# A minibinder against a Penicillium peptidase M16 domain

A binder at this site has to satisfy several kinds of chemistry at once. The target, a peptidase M16 middle/third domain-containing protein from Penicillium, presents strand backbone that can accept a hydrogen-bonding partner, hydrophobic side chains on helices and loops, and charges of both signs. The starting design is a 91-residue minibinder. All structures and binding effects described here are computed, and however plausible, none has been measured.

Target sequence: MNDLRNSLCTYPDWGYVIYRTTYSAESDTLFPDAIRFIEACIKRAFFQENKEDPTNEPNKIWAKHRSTIAQDPAQFNGASLEAIRAHFEAWVNDQGLRDDWTKWRMCMIIDEESLQTLKGTSVEALENERSENSDDELRYVKVLEAFPQTDQW

Starting design: RRWRLRYPTARLHLNDDGNLSLAAIAILEDDDGNVVPLLPLTVDVPPPPDGTIEFRYRIDGDRLTVTVYLVDDDDEVVLAEDEYDITRYRR

This is the structural model for those sequences.
Amino acid sequence: MNDLRNSLCTYPDWGYVIYRTTYSAESDTLFPDAIRFIEACIKRAFFQENKEDPTNEPNKIWAKHRSTIAQDPAQFNGASLEAIRAHFEAWVNDQGLRDDWTKWRMCMIIDEESLQTLKGTSVEALENERSENSDDELRYVKVLEAFPQTDQW
Amino acid sequence: RRWRLRYPTARLHLNDDGNLSLAAIAILEDDDGNVVPLLPLTVDVPPPPDGTIEFRYRIDGDRLTVTVYLVDDDDEVVLAEDEYDITRYRR
């Protein structure tokens, strides 16, 4: 287990901050399933990376996984990327996490466009064999880097 | 005229096989708001406990190098690198 994983074994929570920026009636129906699917994908990727570790440490680390869902229609409905970045950077600073840069450099954004790519997903299908779906439509969320390099030339 | 490198957003793809991959499109933007898209970079990413992704750049004369790193507390590993001729944008 690398040094970052060993640090997490002292049990800080880890996971993405996820901003919801779409609040239509349809989005209310889709959003819970989208979150479940996203978390299932993260879980599968995590345990694939840890498949060679025979100890109980991966299970302890996963038990600390927590998505932080930022939902506030008044504040986030249709918010600009700049507004979301500012909010996330403030949140990181307020948590005292700026010095822990390896964990908190990105947040997720679920807008209407990305939420539509997650429609019809199945956690059960993900947990079974790989899908034969060759559809060109990719399932994605948006991510936004915090504290970007801003030099000019 | 001054140019800066921007990353408006990236997409985190949730692949059917459970792998995560990051697709990012970097852009050059000048003071007047003119935008030049660069070629997209796509990299496989580990989950967050293994580190985070950083985009860094370096300019050497008329060459811009954009490098994608996986960064943890102790190490930086290059995941991808691309170079661009920016002669047109330095004049």
């Amino acid at each position: 287990m690398n040094d970052l994983r060993n640090s997490l074994c002292t049990y800080p929570d880890w996971g993405y901050v996820i901003y919801r920026t779409t609040y239509s009636a349809e989005s209310d129906t889709l959003f819970p399933d989208a979150i479940r699917f996203i978390e299932a994908c993260i879980k599968r990727a995590f345990f694939q990376e840890n498949k060679e570790d025979p100890t109980n440490e991966p299970n302890k680390i996963w038990a600390k996984h927590r998505s932080t869902i930022a939902q506030d229609p008044a504040q986030f409905n249709g918010a600009s990327l700049e507004a979301i970045r500012a909010h996330f950077e403030a949140w990181v600073n307020d948590q005292g996490l700026r010095d822990d840069w390896t964990k908190w450099r990105m947040c997720m954004i679920i807008d209407e466009e990305s939420l539509q790519t997650l429609k019809g997903t199945s956690v059960e299908a993900l947990e079974n064999e790989r899908s034969e779906n060759s559809d060109d439509e990719l399932r994605y969320v948006k991510v936004l880097e915090a504290f970007p390099q801003t030099d000019q030339w | 005229r001054r140019w800066r490198l921007r990353y408006p957003t990236a997409r985190l793809h949730l692949n059917d096989d459970g792998n995560l991959s990051l697709a990012a499109i970097a852009i050059l933007e000048d003071d007047d708001g003119n935008v030049v898209p660069l070629l997209p970079l796509t990299v496989d990413v580990p989950p967050p406990p293994d580190g985070t992704i950083e985009f860094r750049y370096r300019i050497d004369g008329d060459r811009l190098t954009v490098t994608v790193y996986l960064v943890d507390d102790d190490d930086e590993v290059v995941l991808a690198e691309d170079e661009y001729d920016i002669t047109r944008y330095r004049r």

At the outset, the binder's first strand pairs with the target backbone at Arg139, Val141 and Val143. A proline-rich binder loop, Pro47 to Pro49, lies against target Trp14, Tyr16 and Phe46, and the binder's fifth strand runs from target Thr102 toward Trp153. Each trial edits the working design, meaning the best design so far, and is compared with it.

## The first strand and the binder's loops

Trial 1 combines P8I, L12I and P49W, and predicted affinity falls sharply. No reliable binding arrangement emerges. Previously, binder Pro8 grazes target Leu81, Arg85 and Leu144, binder Leu12 pairs with target Val141, and binder Pro49 rests against target Leu8, Trp14 and Phe46. Lost loop rigidity, altered branching in the strand or the bulk of tryptophan could each be responsible.

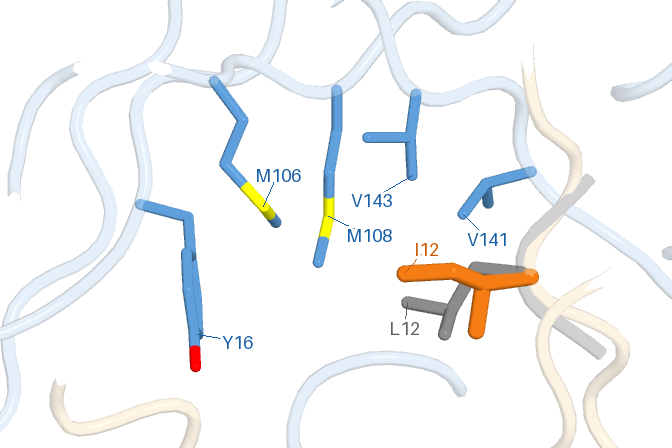
The L12I site with target Tyr16, Met106, Met108, Val141 and Val143, showing the old side chain in gray, the new one in orange and target residues in blue. The close-ups each come from a single predicted structure, whose polar contacts are dashed; the text goes by what most predictions agree on, which may be fewer bonds.

Trial 2 makes P49A alone, and predicted affinity falls. Of the proline's partners on the target, the smaller alanine keeps Trp14 but loses Leu8 and Phe46. Binder Asp50 also loses its salt bridge to target Arg5. In this setting, a methyl group seems to cover the hydrophobic patch less well than the ring.

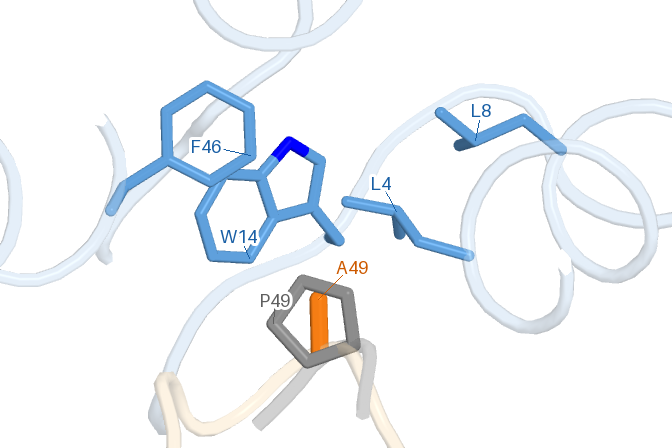
P49A with target Leu4, Leu8, Trp14 and Phe46.

With L5T in trial 3, predicted affinity falls. In the binder's N-terminal loop, Leu5 lies against target Trp153, whereas the shorter, polar threonine only brushes target Thr150 and Asp151. Binder Tyr57 also loses its hold on target Gln149 and Asp151. Leucine probably suits the indole ring better and may help seat the target's C-terminal end.

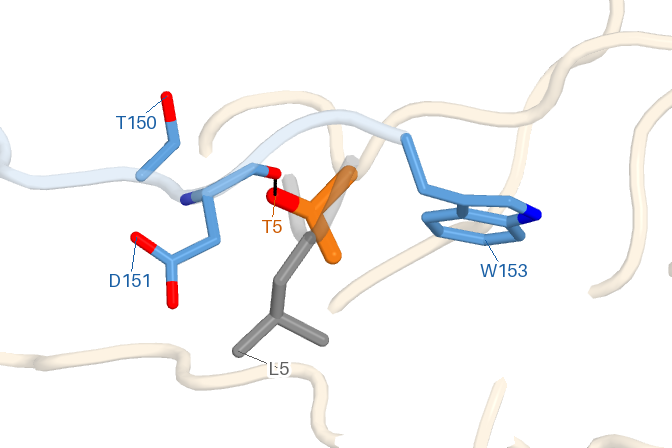
L5T with target Thr150, Asp151 and Trp153.

## The fifth strand and the loops around the interface

Trial 4 introduces F55M, and predicted affinity rises. Phe55, in the binder's fifth strand, makes only glancing contact with the target. Methionine settles against target Met106, and its backbone hydrogen-bonds to target Glu145. Binder Leu22 now reaches Met106 too, and the backbone of binder Pro8 bonds to target Arg85, although a few contacts elsewhere are lost. A flexible hydrophobic chain plausibly fits here better than a rigid ring. F55M enters the working design.

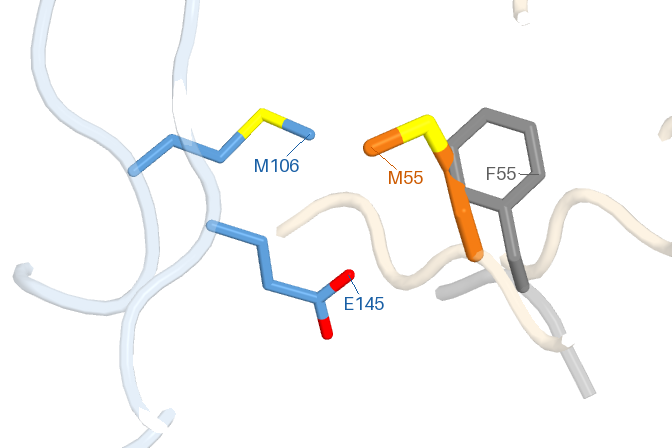
F55M with target Met106 and Glu145.

In trial 5, P8R brings a large fall in predicted affinity. The binder's backbone hydrogen bond to target Arg85 disappears, the arginine just skims target Leu81, and the binder shifts, pulling its Ile53 away from target Met106. Proline may hold this loop in the shape the bond requires, and a positive charge near Arg85 could add repulsion.

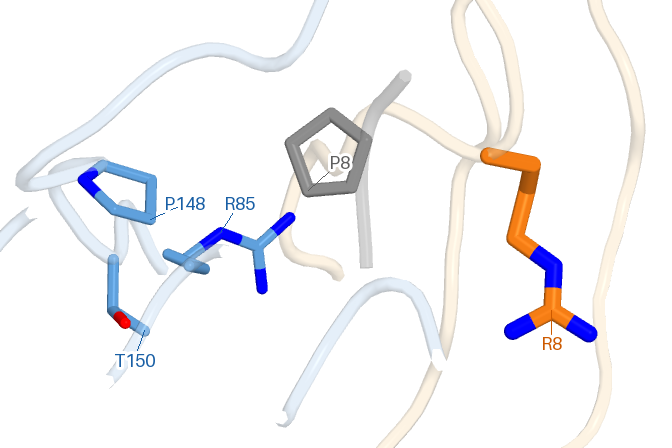
P8R with target Arg85, Pro148 and Thr150.

Trial 6 pairs P49S with the reversion M55F, and predicted affinity falls steeply. The complex has no dependable modelled arrangement. The edits remove the binder proline lying on target Trp14 and Phe46 and the methionine lying on target Met106. The reversion undoes a known gain, and a polar serine probably suits the aromatic patch poorly, but their shares cannot be separated.

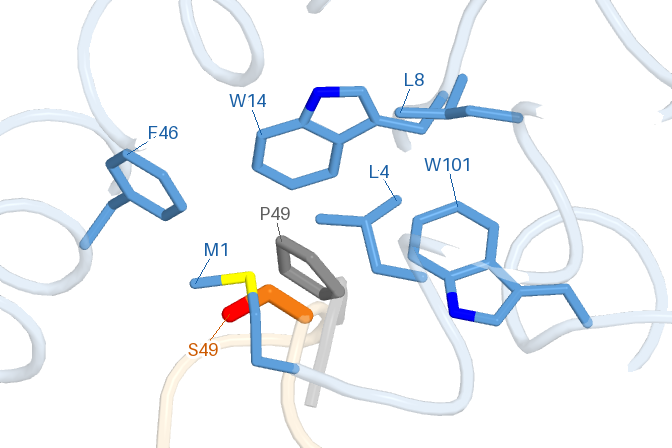
P49S with target Leu8, Trp14, Phe46 and Trp101 among the residues drawn.

Predicted affinity falls with P40I in trial 7. Neither residue at this binder loop position touches the target consistently. Elsewhere, binder Leu28 loses target Trp153 and binder Ile59 loses target Asp151. An indirect effect on the binder's shape is possible, but the contacts do not establish a cause.

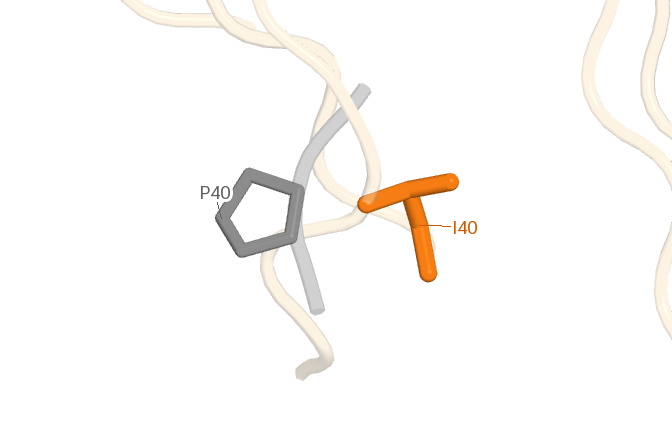
P40I, with no target residue close enough to be drawn.

## The charged margins and the proline-rich loop

Trial 8 applies Y7D, D16P and E54S together, and predicted affinity rises. In the binder's fifth strand, Glu54 forms a salt bridge with target Arg105 but sits close to the like charge of target Glu145. Serine still touches Arg105 and hydrogen-bonds to Glu145, which plausibly relieves a repulsion. In a binder loop, Pro16 exchanges the aspartate's salt bridge with target Arg139 for a backbone hydrogen bond to target Arg44. Binder Asp7 gives up the tyrosine's contacts with target Arg85 and Pro148 and lies near target Glu82, a seemingly unfavorable pairing. No single edit can be credited, and all three are carried forward.

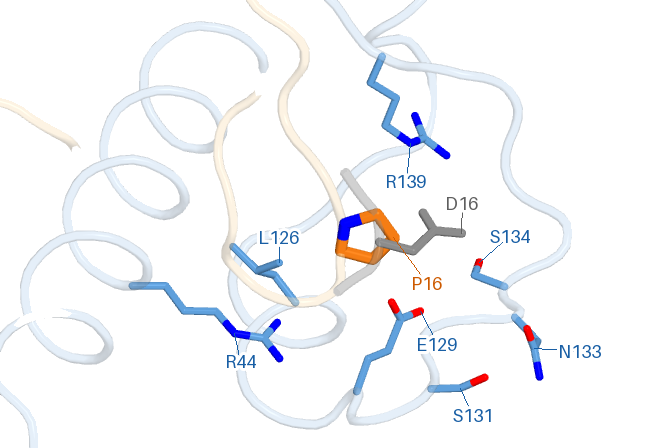
D16P with target Arg44, Glu129, Ser131 and Arg139 among the residues drawn.

After P46R in trial 9, predicted affinity is essentially unchanged. Binder Pro46 has no lasting target contact, while arginine reaches from this loop to target Glu49. Binder Leu22 meanwhile loses target Met106. The opposite charges bring no evident net benefit, and the working design keeps its proline.

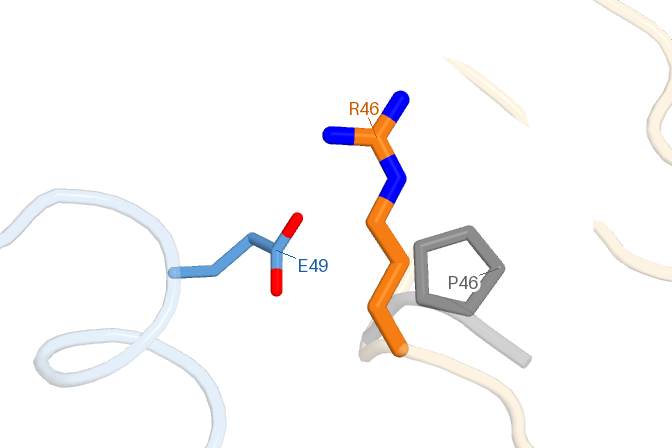
P46R with target Glu49.

Trial 10 combines R2H with P49A, and predicted affinity rises. Binder position 2 makes no consistent target contact before or after. Ala49 gives up the proline's contacts with target Ile61 and Trp101 but, unlike in trial 2, keeps both Trp14 and Phe46. Binder Pro47 gains target Trp14, and binder Asp50 no longer sits near the like charge of target Glu49. The loop may settle differently in this background, or R2H may act indirectly; the trial cannot say which. Both edits join the working design.

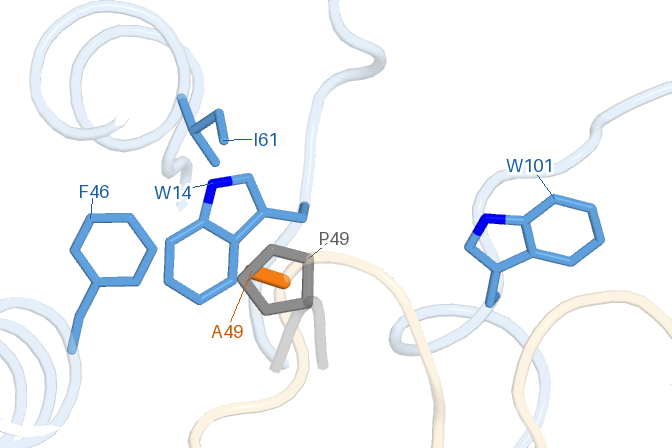
P49A with target Trp14, Phe46, Ile61 and Trp101.

## The two ends of the first strand

With A10Q and P16S in trial 11, predicted affinity falls sharply. Binder Gln10 preserves the alanine's backbone pairing with target Val143. Binder Ser16 hydrogen-bonds to target Arg44 and Asp136, where the proline by now makes only light contact. However, binder Pro8 loses target Arg85 and Pro148, and binder Thr9 loses target Leu144. The longer glutamine may displace the start of the strand, though the paired edit leaves this uncertain.

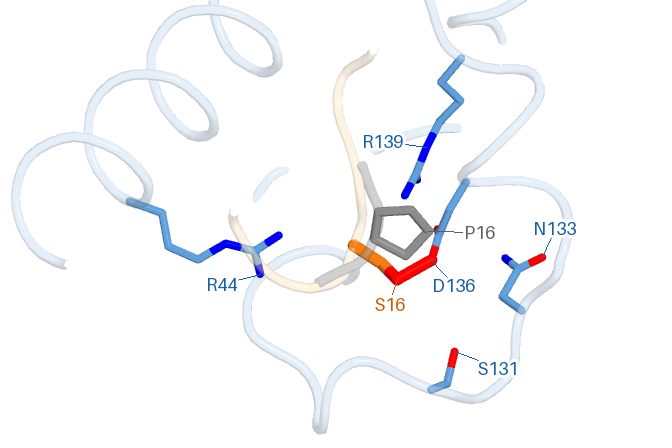
P16S with target Arg44, Ser131, Asn133, Asp136 and Arg139.

Trial 12 makes P16S, P46R and D73G, and predicted affinity falls. Binder Ser16 again bonds to target Asp136, binder Arg46 forms a salt bridge with target Glu49, and binder Gly73 drops the aspartate's faint contact with target Trp101. Meanwhile, binder Leu12 and Pro48 lose target Tyr16, and binder Leu14 loses target Ile38. The new polar bonds at the margins apparently fail to offset the lost hydrophobic contact.

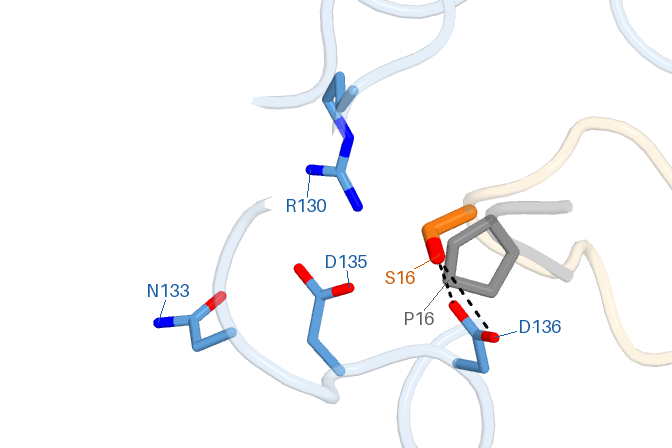
P16S with target Arg130, Asn133, Asp135 and Asp136.

## The aromatic patch and the flanking strands

A large fall in predicted affinity follows P47L and T52A in trial 13. Binder Pro47 lies against target Trp14, Ala45 and Phe46, whereas leucine only grazes target Tyr16, Ala45 and Glu49. In the binder's fifth strand, Ala52 keeps target Thr102 and trades Arg105 for Met106. Binder Leu22 and Met55 both lose Met106, suggesting that one or both edits unsettle the hydrophobic center of the interface.

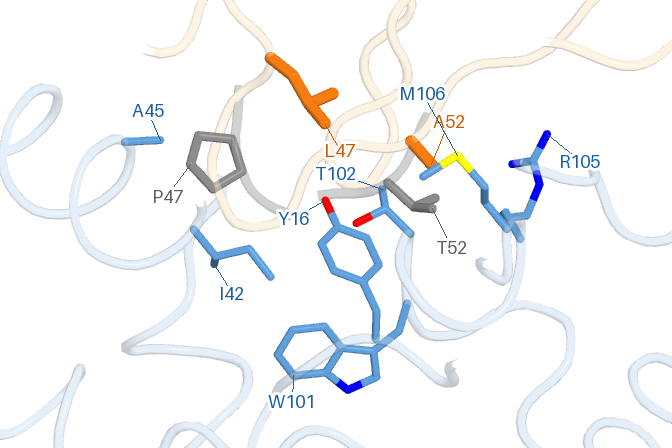
T52A and P47L with target Tyr16, Ala45, Thr102, Arg105 and Met106 among the residues drawn.

Trial 14 pairs A10Q with H13F, and predicted affinity falls steeply. In the binder's first strand, Gln10 still pairs with target Val143, and Phe13 adds target Leu138 to the histidine's contact with Tyr140. Binder Pro8 and Thr9 lose the same contacts as in trial 11. This recurrence points to the shared glutamine, although A10Q is never tested alone.

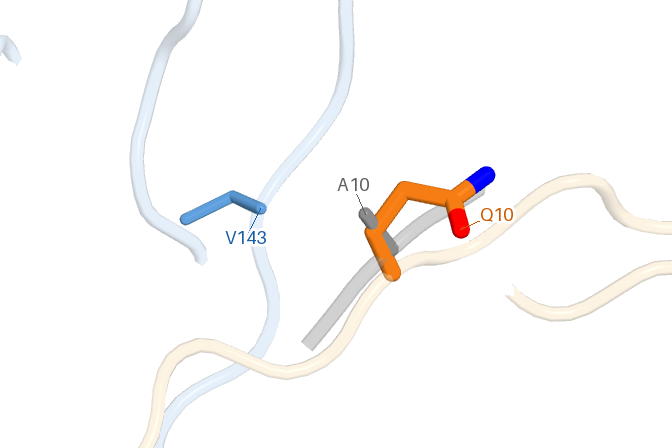
A10Q with target Val143.

Under P47L, D50A and D73G in trial 15, predicted affinity falls. This time binder Leu47 fits against target Ile42, Ala45 and Phe46 and makes a backbone hydrogen bond to target Glu49, but it again misses Trp14. Binder Ala50 reaches target Tyr16, which the aspartate does not, and binder Gly73 has no lasting contact. Binder Pro48 loses target Tyr16, and binder Ala49 loses target Trp14. The loop seems to slide off these rings, perhaps because it lacks the restraint of Pro47.

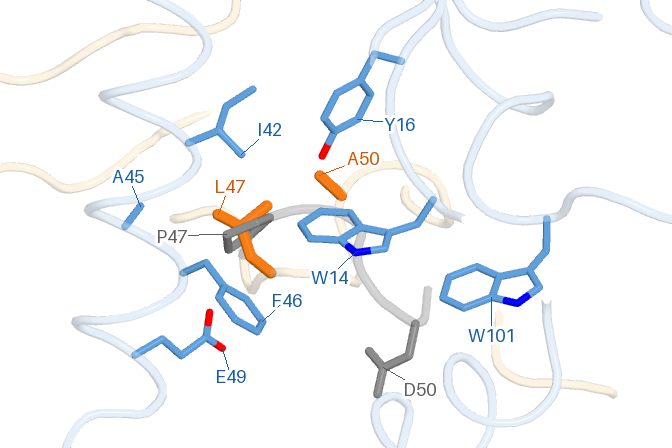
P47L and D50A with target Trp14, Tyr16, Ile42, Ala45, Phe46 and Glu49 among the residues drawn.

Trial 16 introduces A49L, I53Y and Y57M, and predicted affinity falls sharply. Binder Leu49 loses the alanine's contacts with target Trp14 and Phe46. Binder Tyr53 only brushes target Met106, which the isoleucine holds, and binder Leu22 and Met55 lose Met106 as well. Binder Met57 lacks the tyrosine's backbone pairing with target Gln149 and Asp151 and its contact with Thr150. Excess bulk at positions 49 and 53 is a plausible cause, but all three sites deteriorate together.

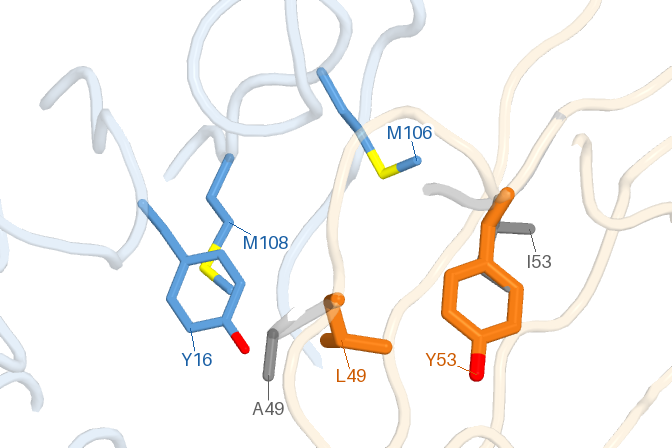
A49L and I53Y with target Tyr16, Met106 and Met108, the old binder being laid onto the new pose.

## The resulting design and the target's preferences

The best design overall comes from trial 10 and carries R2H, Y7D, D16P, P49A, E54S and F55M. Its predicted affinity is far above that of the starting design, and its interface is modelled with confidence. In this complex, binder Asp7 forms a salt bridge with target Arg85.

Final design: RHWRLRDPTARLHLNPDGNLSLAAIAILEDDDGNVVPLLPLTVDVPPPADGTISMRYRIDGDRLTVTVYLVDDDDEVVLAEDEYDITRYRR

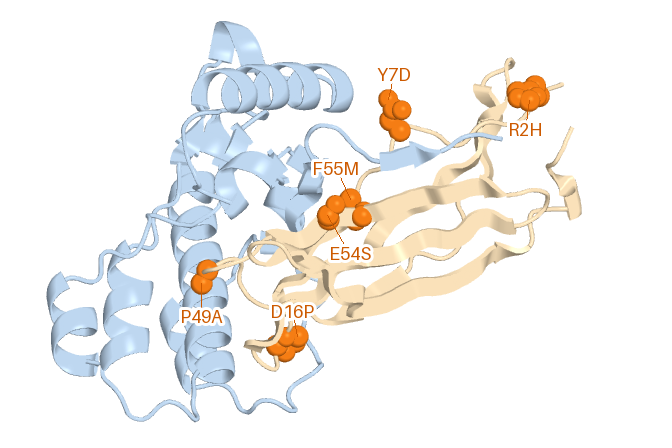
The whole final complex, with the target in pale blue, the binder in pale orange and the side chains that differ from the start as orange spheres.

The predictions favor a binder anchored by backbone pairing along two strands. Binder Ala10, Leu12 and Leu14 pair with target Val143, Val141 and Arg139, and binder Tyr57 and Ile59 pair with target Gln149 and Asp151. Leu14 also supplies a hydrophobic side chain for target Phe37, Ile38 and Cys41, while binder Arg11 offers a positive charge to target Glu113. Leading into the first strand, the predictions support leucine at position 5, proline at 8 and, by inference, a small residue at 10.

Target Met106 appears to want aliphatic partners, provided by binder Leu22, Ile53 and Met55, and methionine over phenylalanine at 55 is the one gain isolated by a single edit. Target Trp14, Tyr16 and Phe46 favor a compact nonpolar loop, with prolines at binder positions 47 and 48 and proline or alanine at 49, depending on the background. Near target Glu145, a small neutral hydrogen-bonding residue such as Ser54 looks suitable.

The predictions argue against arginine at position 8, threonine at 5 and isoleucine at 40. Less certainly, because these edits come in combination, they discourage glutamine at 10, leucine at 47, bulky or polar residues at 49 and an aromatic ring at 53. They also give no reason to add polar contacts at the margins at the expense of the hydrophobic ones around target Tyr16 and Met106.